The target was the non-specific lipid-transfer protein from Dioscorea cayennensis subsp. rotundata.

Target sequence: MKTNIVTTKTTICTLLLLLLFSTSLHLSSAAATVTCNTITTEAAPCLGFITGKVPRPPAACCTGLKQIVKSGTTVTARRAICQCMKNAIKEFPGVKEKFLSQLPKACHVSVSFPISSHTNCNKVH

Starting nanobody, numbered sequentially along the chain: QVQLVESGGGLVQPGGRLRLSCAASGFTGFVLEYQWYRQSPGTERELVAAINPAEGKIDYGDSVKGRFTISRDNAKTTVYLEMNSLKPEDTATYYCSARTRRTQYWGRGTQVTVSS

This is the structural model for those sequences.
Amino acid sequence: MKTNIVTTKTTICTLLLLLLFSTSLHLSSAAATVTCNTITTEAAPCLGFITGKVPRPPAACCTGLKQIVKSGTTVTARRAICQCMKNAIKEFPGVKEKFLSQLPKACHVSVSFPISSHTNCNKVH
Amino acid sequence: QVQLVESGGGLVQPGGRLRLSCAASGFTGFVLEYQWYRQSPGTERELVAAINPAEGKIDYGDSVKGRFTISRDNAKTTVYLEMNSLKPEDTATYYCSARTRRTQYWGRGTQVTVSS
Repeated sequence: MKTNIVTTKTTICTLLLLLLFSTSLHLSSAAATVTCNTITTEAAPCLGFITGKVPRPPAACCTGLKQIVKSGTTVTARRAICQCMKNAIKEFPGVKEKFLSQLPKACHVSVSFPISSHTNCNKVH
Repeated sequence: QVQLVESGGGLVQPGGRLRLSCAASGFTGFVLEYQWYRQSPGTERELVAAINPAEGKIDYGDSVKGRFTISRDNAKTTVYLEMNSLKPEDTATYYCSARTRRTQYWGRGTQVTVSS
């Protein structure tokens, strides 16, 4: 009976390791889908800075930008983010390209593509 | 293609709780403010709560302050209204609304009835 207990614990540990691998694969395949509503809602606190109404990005702007970058886990996601931001910028009068270009540095965030109304999102990697 | 879909309404006793949800989809530009409104028969539509992501501001109507909480889940693009200590006078159709620079969009509403 005690040998069965030891064998059962070894089997359970092996099954848990296999389950962890399986759940990791499922979690990877279930990665969050990027939507433009999510992206523009996260970026909305940046509007005062990128229109020149305030001299610095608010903390909520920089937190949102970090979350946007973090959601860009794949090339497909990064291109979708790029297109969402490009379209939203183009449709919002008063956004200035000079403030857009300053935004990553002002928030201490590394981005994989220029934040601009002119970015070619199909070339984003 | 913009949609605002409310859910979570129902019948509840006085002192009860409900949580309303508003699933937002199809927006491609900035949403400047999300709101909850309500309307009882024979009354004008009134603002219940508003959340403004651009200014980081939350507002409540006087009759619901301290009892209702507006919040949002950025990842799911969902706006919530947590309703506590419900009273018969809270009985109304509740509408989700979203304001963009040019347009205010409305959901179809969800019924909340507070009755013993």

All structures and outcomes here were computed, and none was measured in the lab.

The first variant was Gly29Asn/Phe30Leu/Ala54Ile. In the binder's CDR1 loop, Gly29 made a backbone hydrogen bond to target Thr40, while Phe30 nestled among target Thr40, Ala43, Ala44, Leu47, Ala88 and Phe92. Ala54, in CDR2, also touched that leucine. Predicted binding strength was far lower than for the starting design, which remained the template, the best design so far. No reliable binding arrangement emerged. Losing the aromatic ring may have hurt, but the three replacements could not be separated.

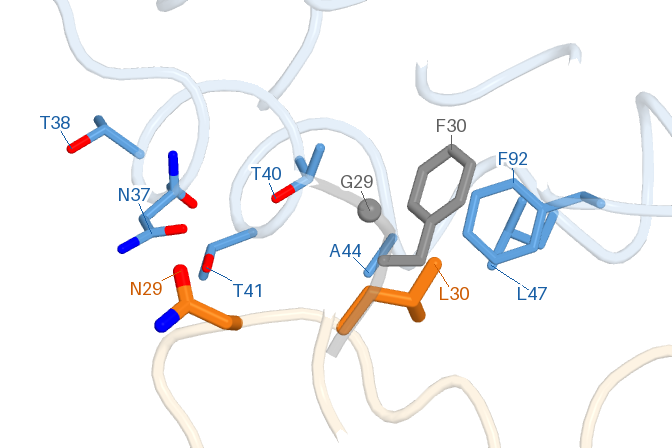
Phe30Leu and Gly29Asn near target Thr40, Ala44, Leu47 and Phe92, with old side chains gray, new ones orange and target residues blue. The close-ups each come from a single predicted structure, whose polar contacts are dashed; the text goes by what most predictions agree on, which may be fewer bonds.

Tyr34Phe removed the hydroxyl from a CDR1 residue that only grazed target Asn37 and Thr41. In silico, affinity was about on par with the template, which was kept. Phe34 still brushed Thr41. In the binder's framework, Lys76 gained contact with target Thr41 and Glu42, while Thr77 lost its hold on target Asn37 and Thr38. The hydroxyl seemed to contribute little overall.

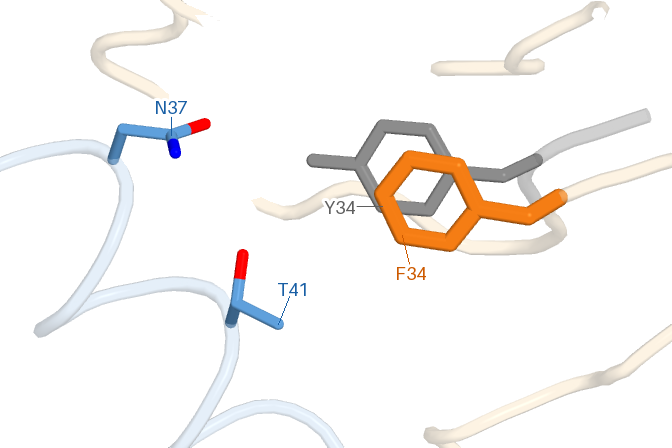
Tyr34Phe beside target Asn37 and Thr41.

Phe27Gln changed a CDR1 residue that lay against target Asn37 and shared a backbone-to-backbone hydrogen bond with it. With glutamine in place, the binder was predicted to bind far more loosely than the template, and the replacement was dropped. The variant could not be placed on the target with confidence. Glutamine has the same backbone groups, so the loss probably came from the ring, which may have supported the loop's shape.

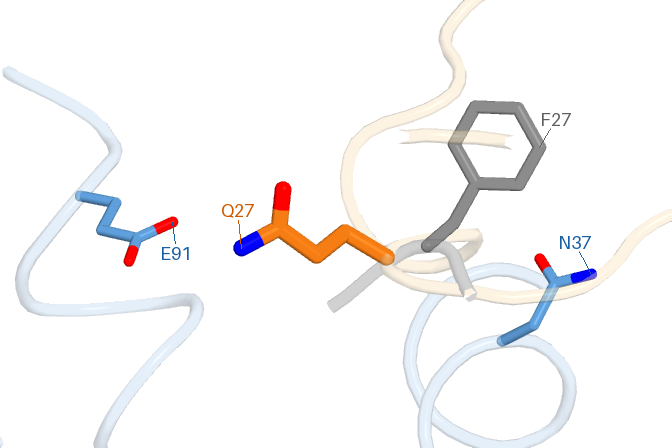
Phe27Gln overlaid on the template's pose, with target Asn37 and Glu91.

Gly29Pro/Phe30Tyr/Tyr34His altered the glycine bonded to target Thr40, the ring in the largely hydrophobic patch around target Leu47 and Phe92, and the tyrosine skimming target Asn37 and Thr41. Computed binding strength fell far below that of the template, which stayed. There was no dependable complex to inspect. Proline restricts the backbone, and tyrosine would bring a hydroxyl into greasy surroundings, but no single replacement could be blamed.

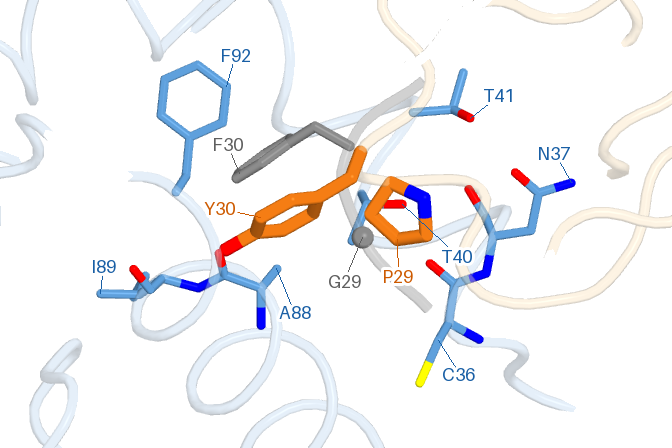
Phe30Tyr and Gly29Pro on the template's pose, near target Thr40, Ala88, Ile89 and Phe92.

Phe30Val/Ala54Tyr/Arg101Phe reached into all three binding loops. Phe30 and Ala54 shared target Leu47, and Arg101 in CDR3 rested on target Phe92 and Pro93. Modelled affinity declined steeply relative to the template, so the variant was discarded. Its position on the target was uncertain. Valine may have underfilled the space left by Phe30, although either new aromatic ring could also have interfered.

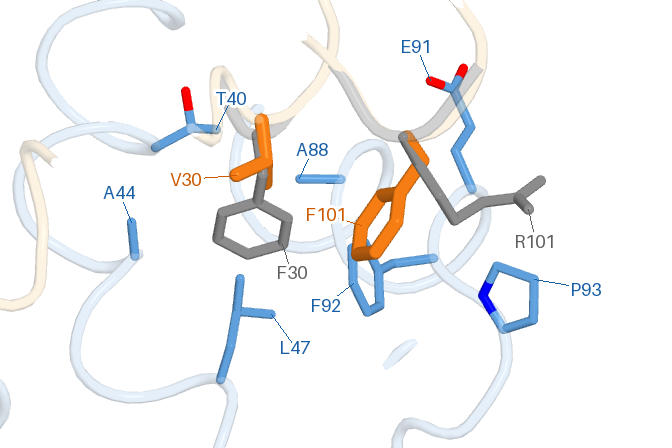
Phe30Val and Arg101Phe on the template's pose, with target Leu47, Glu91, Phe92 and Pro93.

Phe30Arg changed only the ring that bridged the target's helical stretches around Ala44 and Ala88. With this replacement, the binder was expected to hold the target far more loosely, and the template kept its phenylalanine. No convincing complex formed in the model. Here the loss could be traced to position 30, probably because a charged, flexible side chain suited the nonpolar patch poorly.

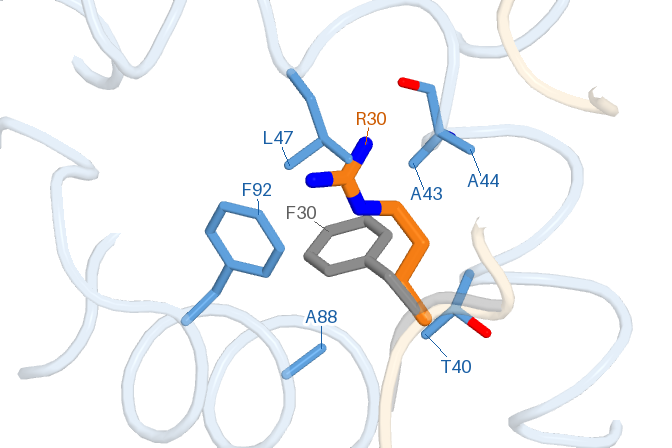
Phe30Arg on the template's pose, among target Thr40, Ala43, Ala44, Leu47, Ala88 and Phe92.

Pro53Leu replaced a CDR2 proline that hardly reached target Ala44 and Pro45. Predicted binding strength was higher than for the template, and this variant became the new one. Leu53 settled against Ala44. An alanine leaves room on a helix surface, and the longer hydrophobic side chain plausibly filled it, though freeing the backbone from proline might also have helped.

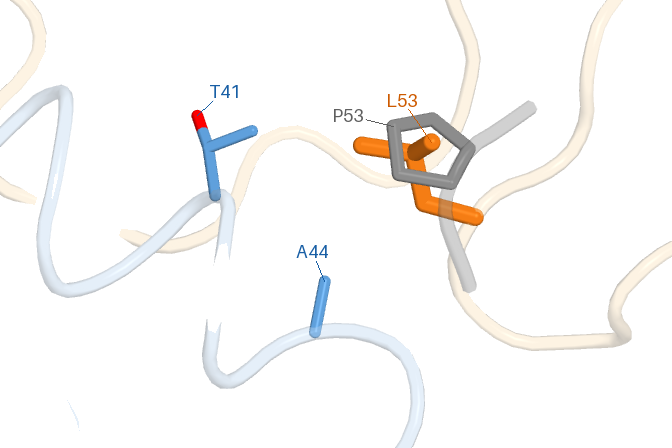
Pro53Leu next to target Thr41 and Ala44.

Phe27Tyr added a hydroxyl to the ring lying against target Asn37. In silico, affinity declined relative to the Leu53 template, so phenylalanine stayed. Tyr27 kept both the packing and the backbone hydrogen bond with Asn37, leaving the decline unexplained by its contacts.

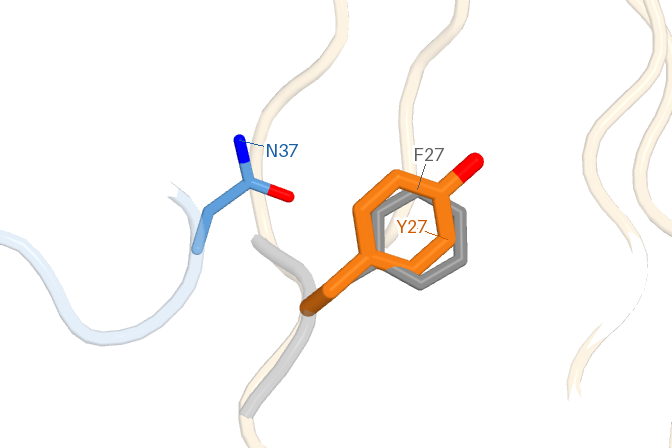
Phe27Tyr alongside target Asn37.

Leu53Phe exchanged the leucine resting on target Ala44 for an aromatic residue. Carrying this replacement, the binder was predicted to bind more loosely than the template, which retained leucine. Phe53 still met Ala44, so the difference may have been one of shape, with a broad, rigid ring fitting less comfortably than a branched chain.

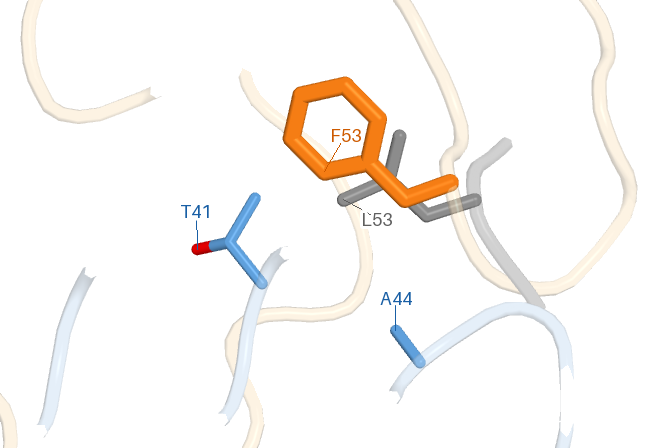
Leu53Phe near target Thr41 and Ala44.

Phe27Trp/Leu32Ala/Tyr34Leu enlarged the ring at target Asn37, shortened the CDR1 leucine touching target Phe92, and replaced the tyrosine near target Thr41. Computed binding strength was far lower than for the template, and none of the three was kept. The model offered no trustworthy placement. Crowding at position 27 and lost hydrophobic contact at position 32 were both plausible causes.

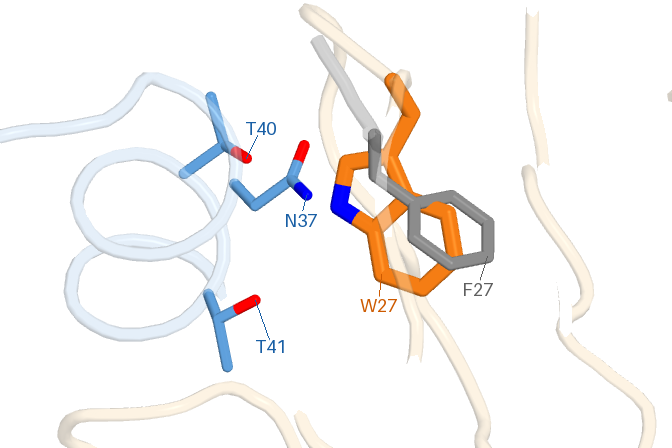
Phe27Trp with target Asn37, Thr40 and Thr41.

Ala54Val added bulk to the small CDR2 side chain touching target Leu47. Modelled affinity improved over the template, and Val54 was carried forward alongside Leu53. Valine leaned on the same target leucine without gaining a new partner. Its two extra methyl groups probably made that hydrophobic contact snugger.

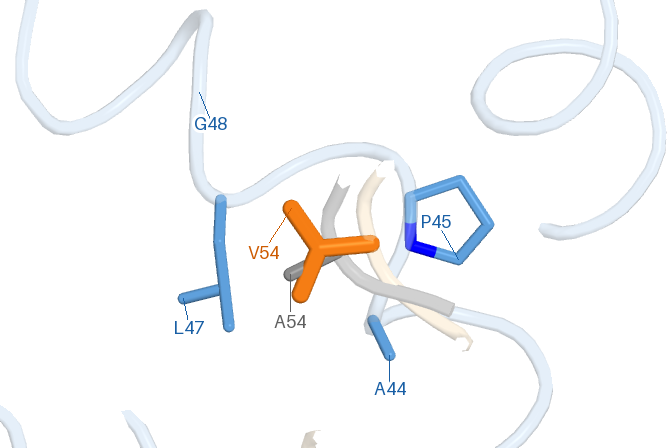
Ala54Val beside target Ala44, Pro45, Leu47 and Gly48.

Phe27Tyr/Thr28Val/Gly29Ala rewrote a continuous stretch of CDR1. Phe27 sat against target Asn37, Thr28 lightly touched target Thr40, Ala88 and Glu91, and the Gly29 backbone bonded to Thr40. With these replacements, predicted binding was far looser, and the template stood. Tyr27 shifted to target Cys36, the Val28 backbone bonded to Asn37, and Ala29 merely brushed Asn37 and Thr40. The loop appeared to have slipped. Phe27Tyr had been unfavorable alone and probably contributed.

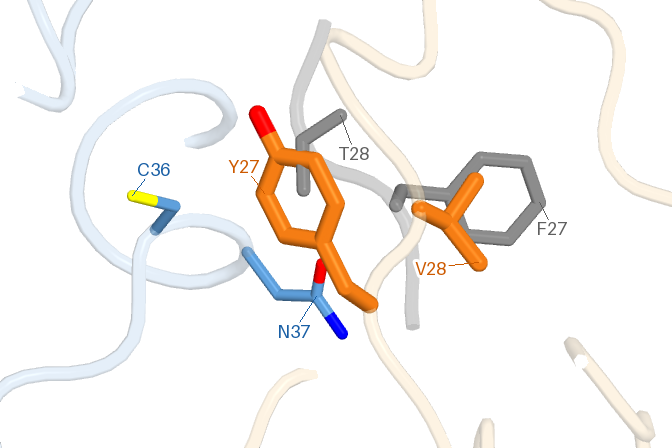
Phe27Tyr and Thr28Val near target Cys36 and Asn37.

Thr28Ser trimmed a methyl group from the threonine that skirted target Thr40, Ala88 and Glu91. Predicted binding strength was roughly level with the template, so threonine remained. Serine kept those faint contacts and added equally faint ones with target Cys36 and Cys84, suggesting that the methyl did little work in this template.

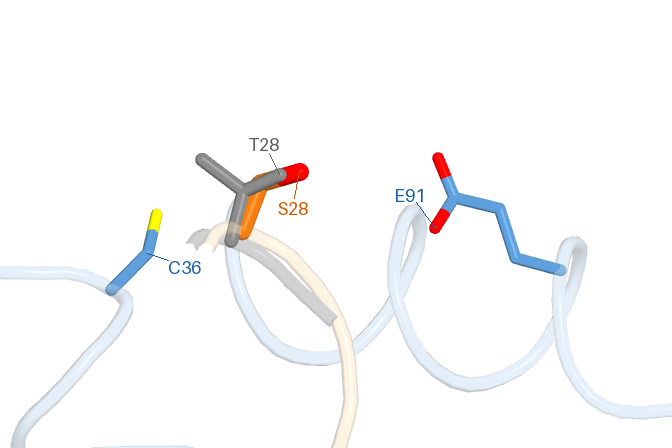
Thr28Ser with target Cys36 and Glu91.

Gly29Tyr/Val31Ile/Arg102Lys replaced the glycine bonded to target Thr40, a CDR1 valine grazing target Ala44, and a CDR3 arginine with no consistent partner on the target. In silico, affinity improved over the template, and all three replacements were adopted. Tyr29 gave up the Thr40 bond and lay against target Glu91, while Ile31 only skimmed Ala44 and Lys102 just reached Glu91. Elsewhere in the binder, Arg101 gained a salt bridge with Glu91 and a hydrogen bond to its backbone, and Phe27 gained a backbone hydrogen bond to target Asn37. Engaging the glutamate from two loops may have driven the gain, but no replacement could be credited alone.

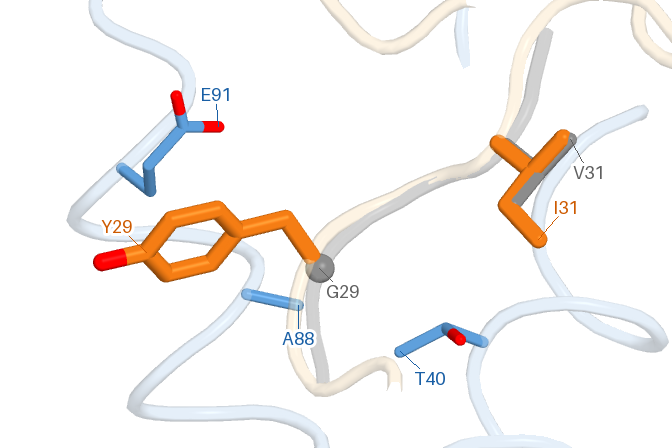
Gly29Tyr and Val31Ile near target Thr40, Ala88 and Glu91.

Phe27Asn/Thr28Trp/Tyr29Arg changed three residues that now rested on target Asn37, Cys36 and Glu91, respectively. Once they were replaced, the binder was predicted to bind far more loosely than the template, and the variant was set aside. No clear binding mode remained. Arginine might in principle pair with Glu91, but removing two rings and inserting a bulky one between their positions may have disrupted the loop's fit.

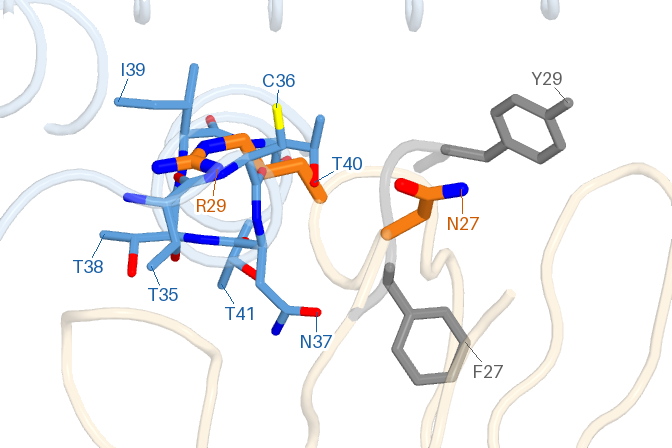
Tyr29Arg and Phe27Asn on the template's pose, along target residues Thr35 to Thr41.

Phe30Ser/Leu32Asp/Leu53Ile altered the ring in the hydrophobic patch, the leucine on target Phe92, and the CDR2 leucine, which by then only brushed target Ala44 and Pro45. Computed binding strength was far lower than for the template, which was again retained. The new contacts could not be reliably assigned. A small polar serine and a charged aspartate were probably poor partners for this greasy surface, though their effects were not separated from the isoleucine's.

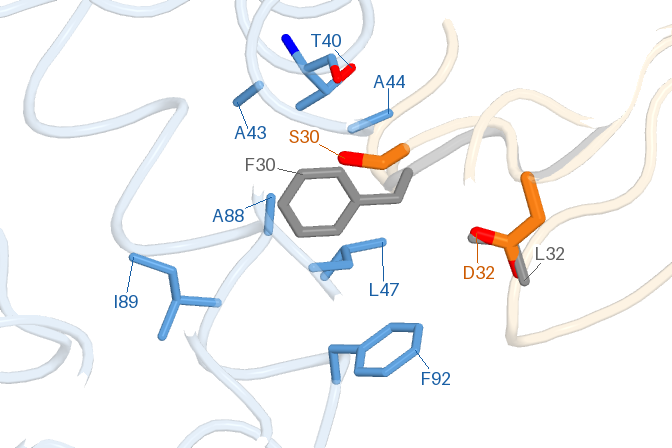
Phe30Ser and Leu32Asp on the template's pose, facing target Ala44, Leu47, Ala88 and Phe92.

The best design overall carried Gly29Tyr/Val31Ile/Pro53Leu/Ala54Val/Arg102Lys. Its predicted binding was far better than the starting nanobody's, and its interface was modelled with confidence.

Final sequence: QVQLVESGGGLVQPGGRLRLSCAASGFTYFILEYQWYRQSPGTERELVAAINLVEGKIDYGDSVKGRFTISRDNAKTTVYLEMNSLKPEDTATYYCSARTRKTQYWGRGTQVTVSS

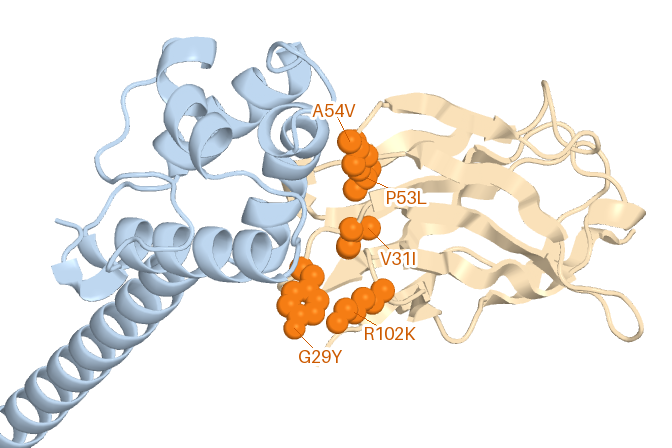
The final complex, with the target pale blue, the binder pale orange and side chains that differ from the start as orange spheres.

For this target, the predictions favored a binder built around two CDR1 phenylalanines. Phe30 covered the hydrophobic patch that included target Ala44, Leu47, Ala88 and Phe92, with binder Leu32 alongside. Phe27 lay against target Asn37, which also made hydrogen bonds with binder Thr77 and the backbones of Ala24, Gly26 and Phe27 itself. Framework Asn74 added contact with target Thr41 and Glu42.

Around that core, the predictions favored medium-sized aliphatic side chains in CDR2: leucine over proline or phenylalanine at position 53, and valine over alanine at 54. They also favored a combination that set Tyr29 against target Glu91 while the positively charged Arg101 paired with it. Small trims at binder positions 28 and 34 made little difference. The main thing to avoid was replacing Phe27 or Phe30, since every variant that did so had weaker predicted binding, even when the only change was one added hydroxyl at position 27.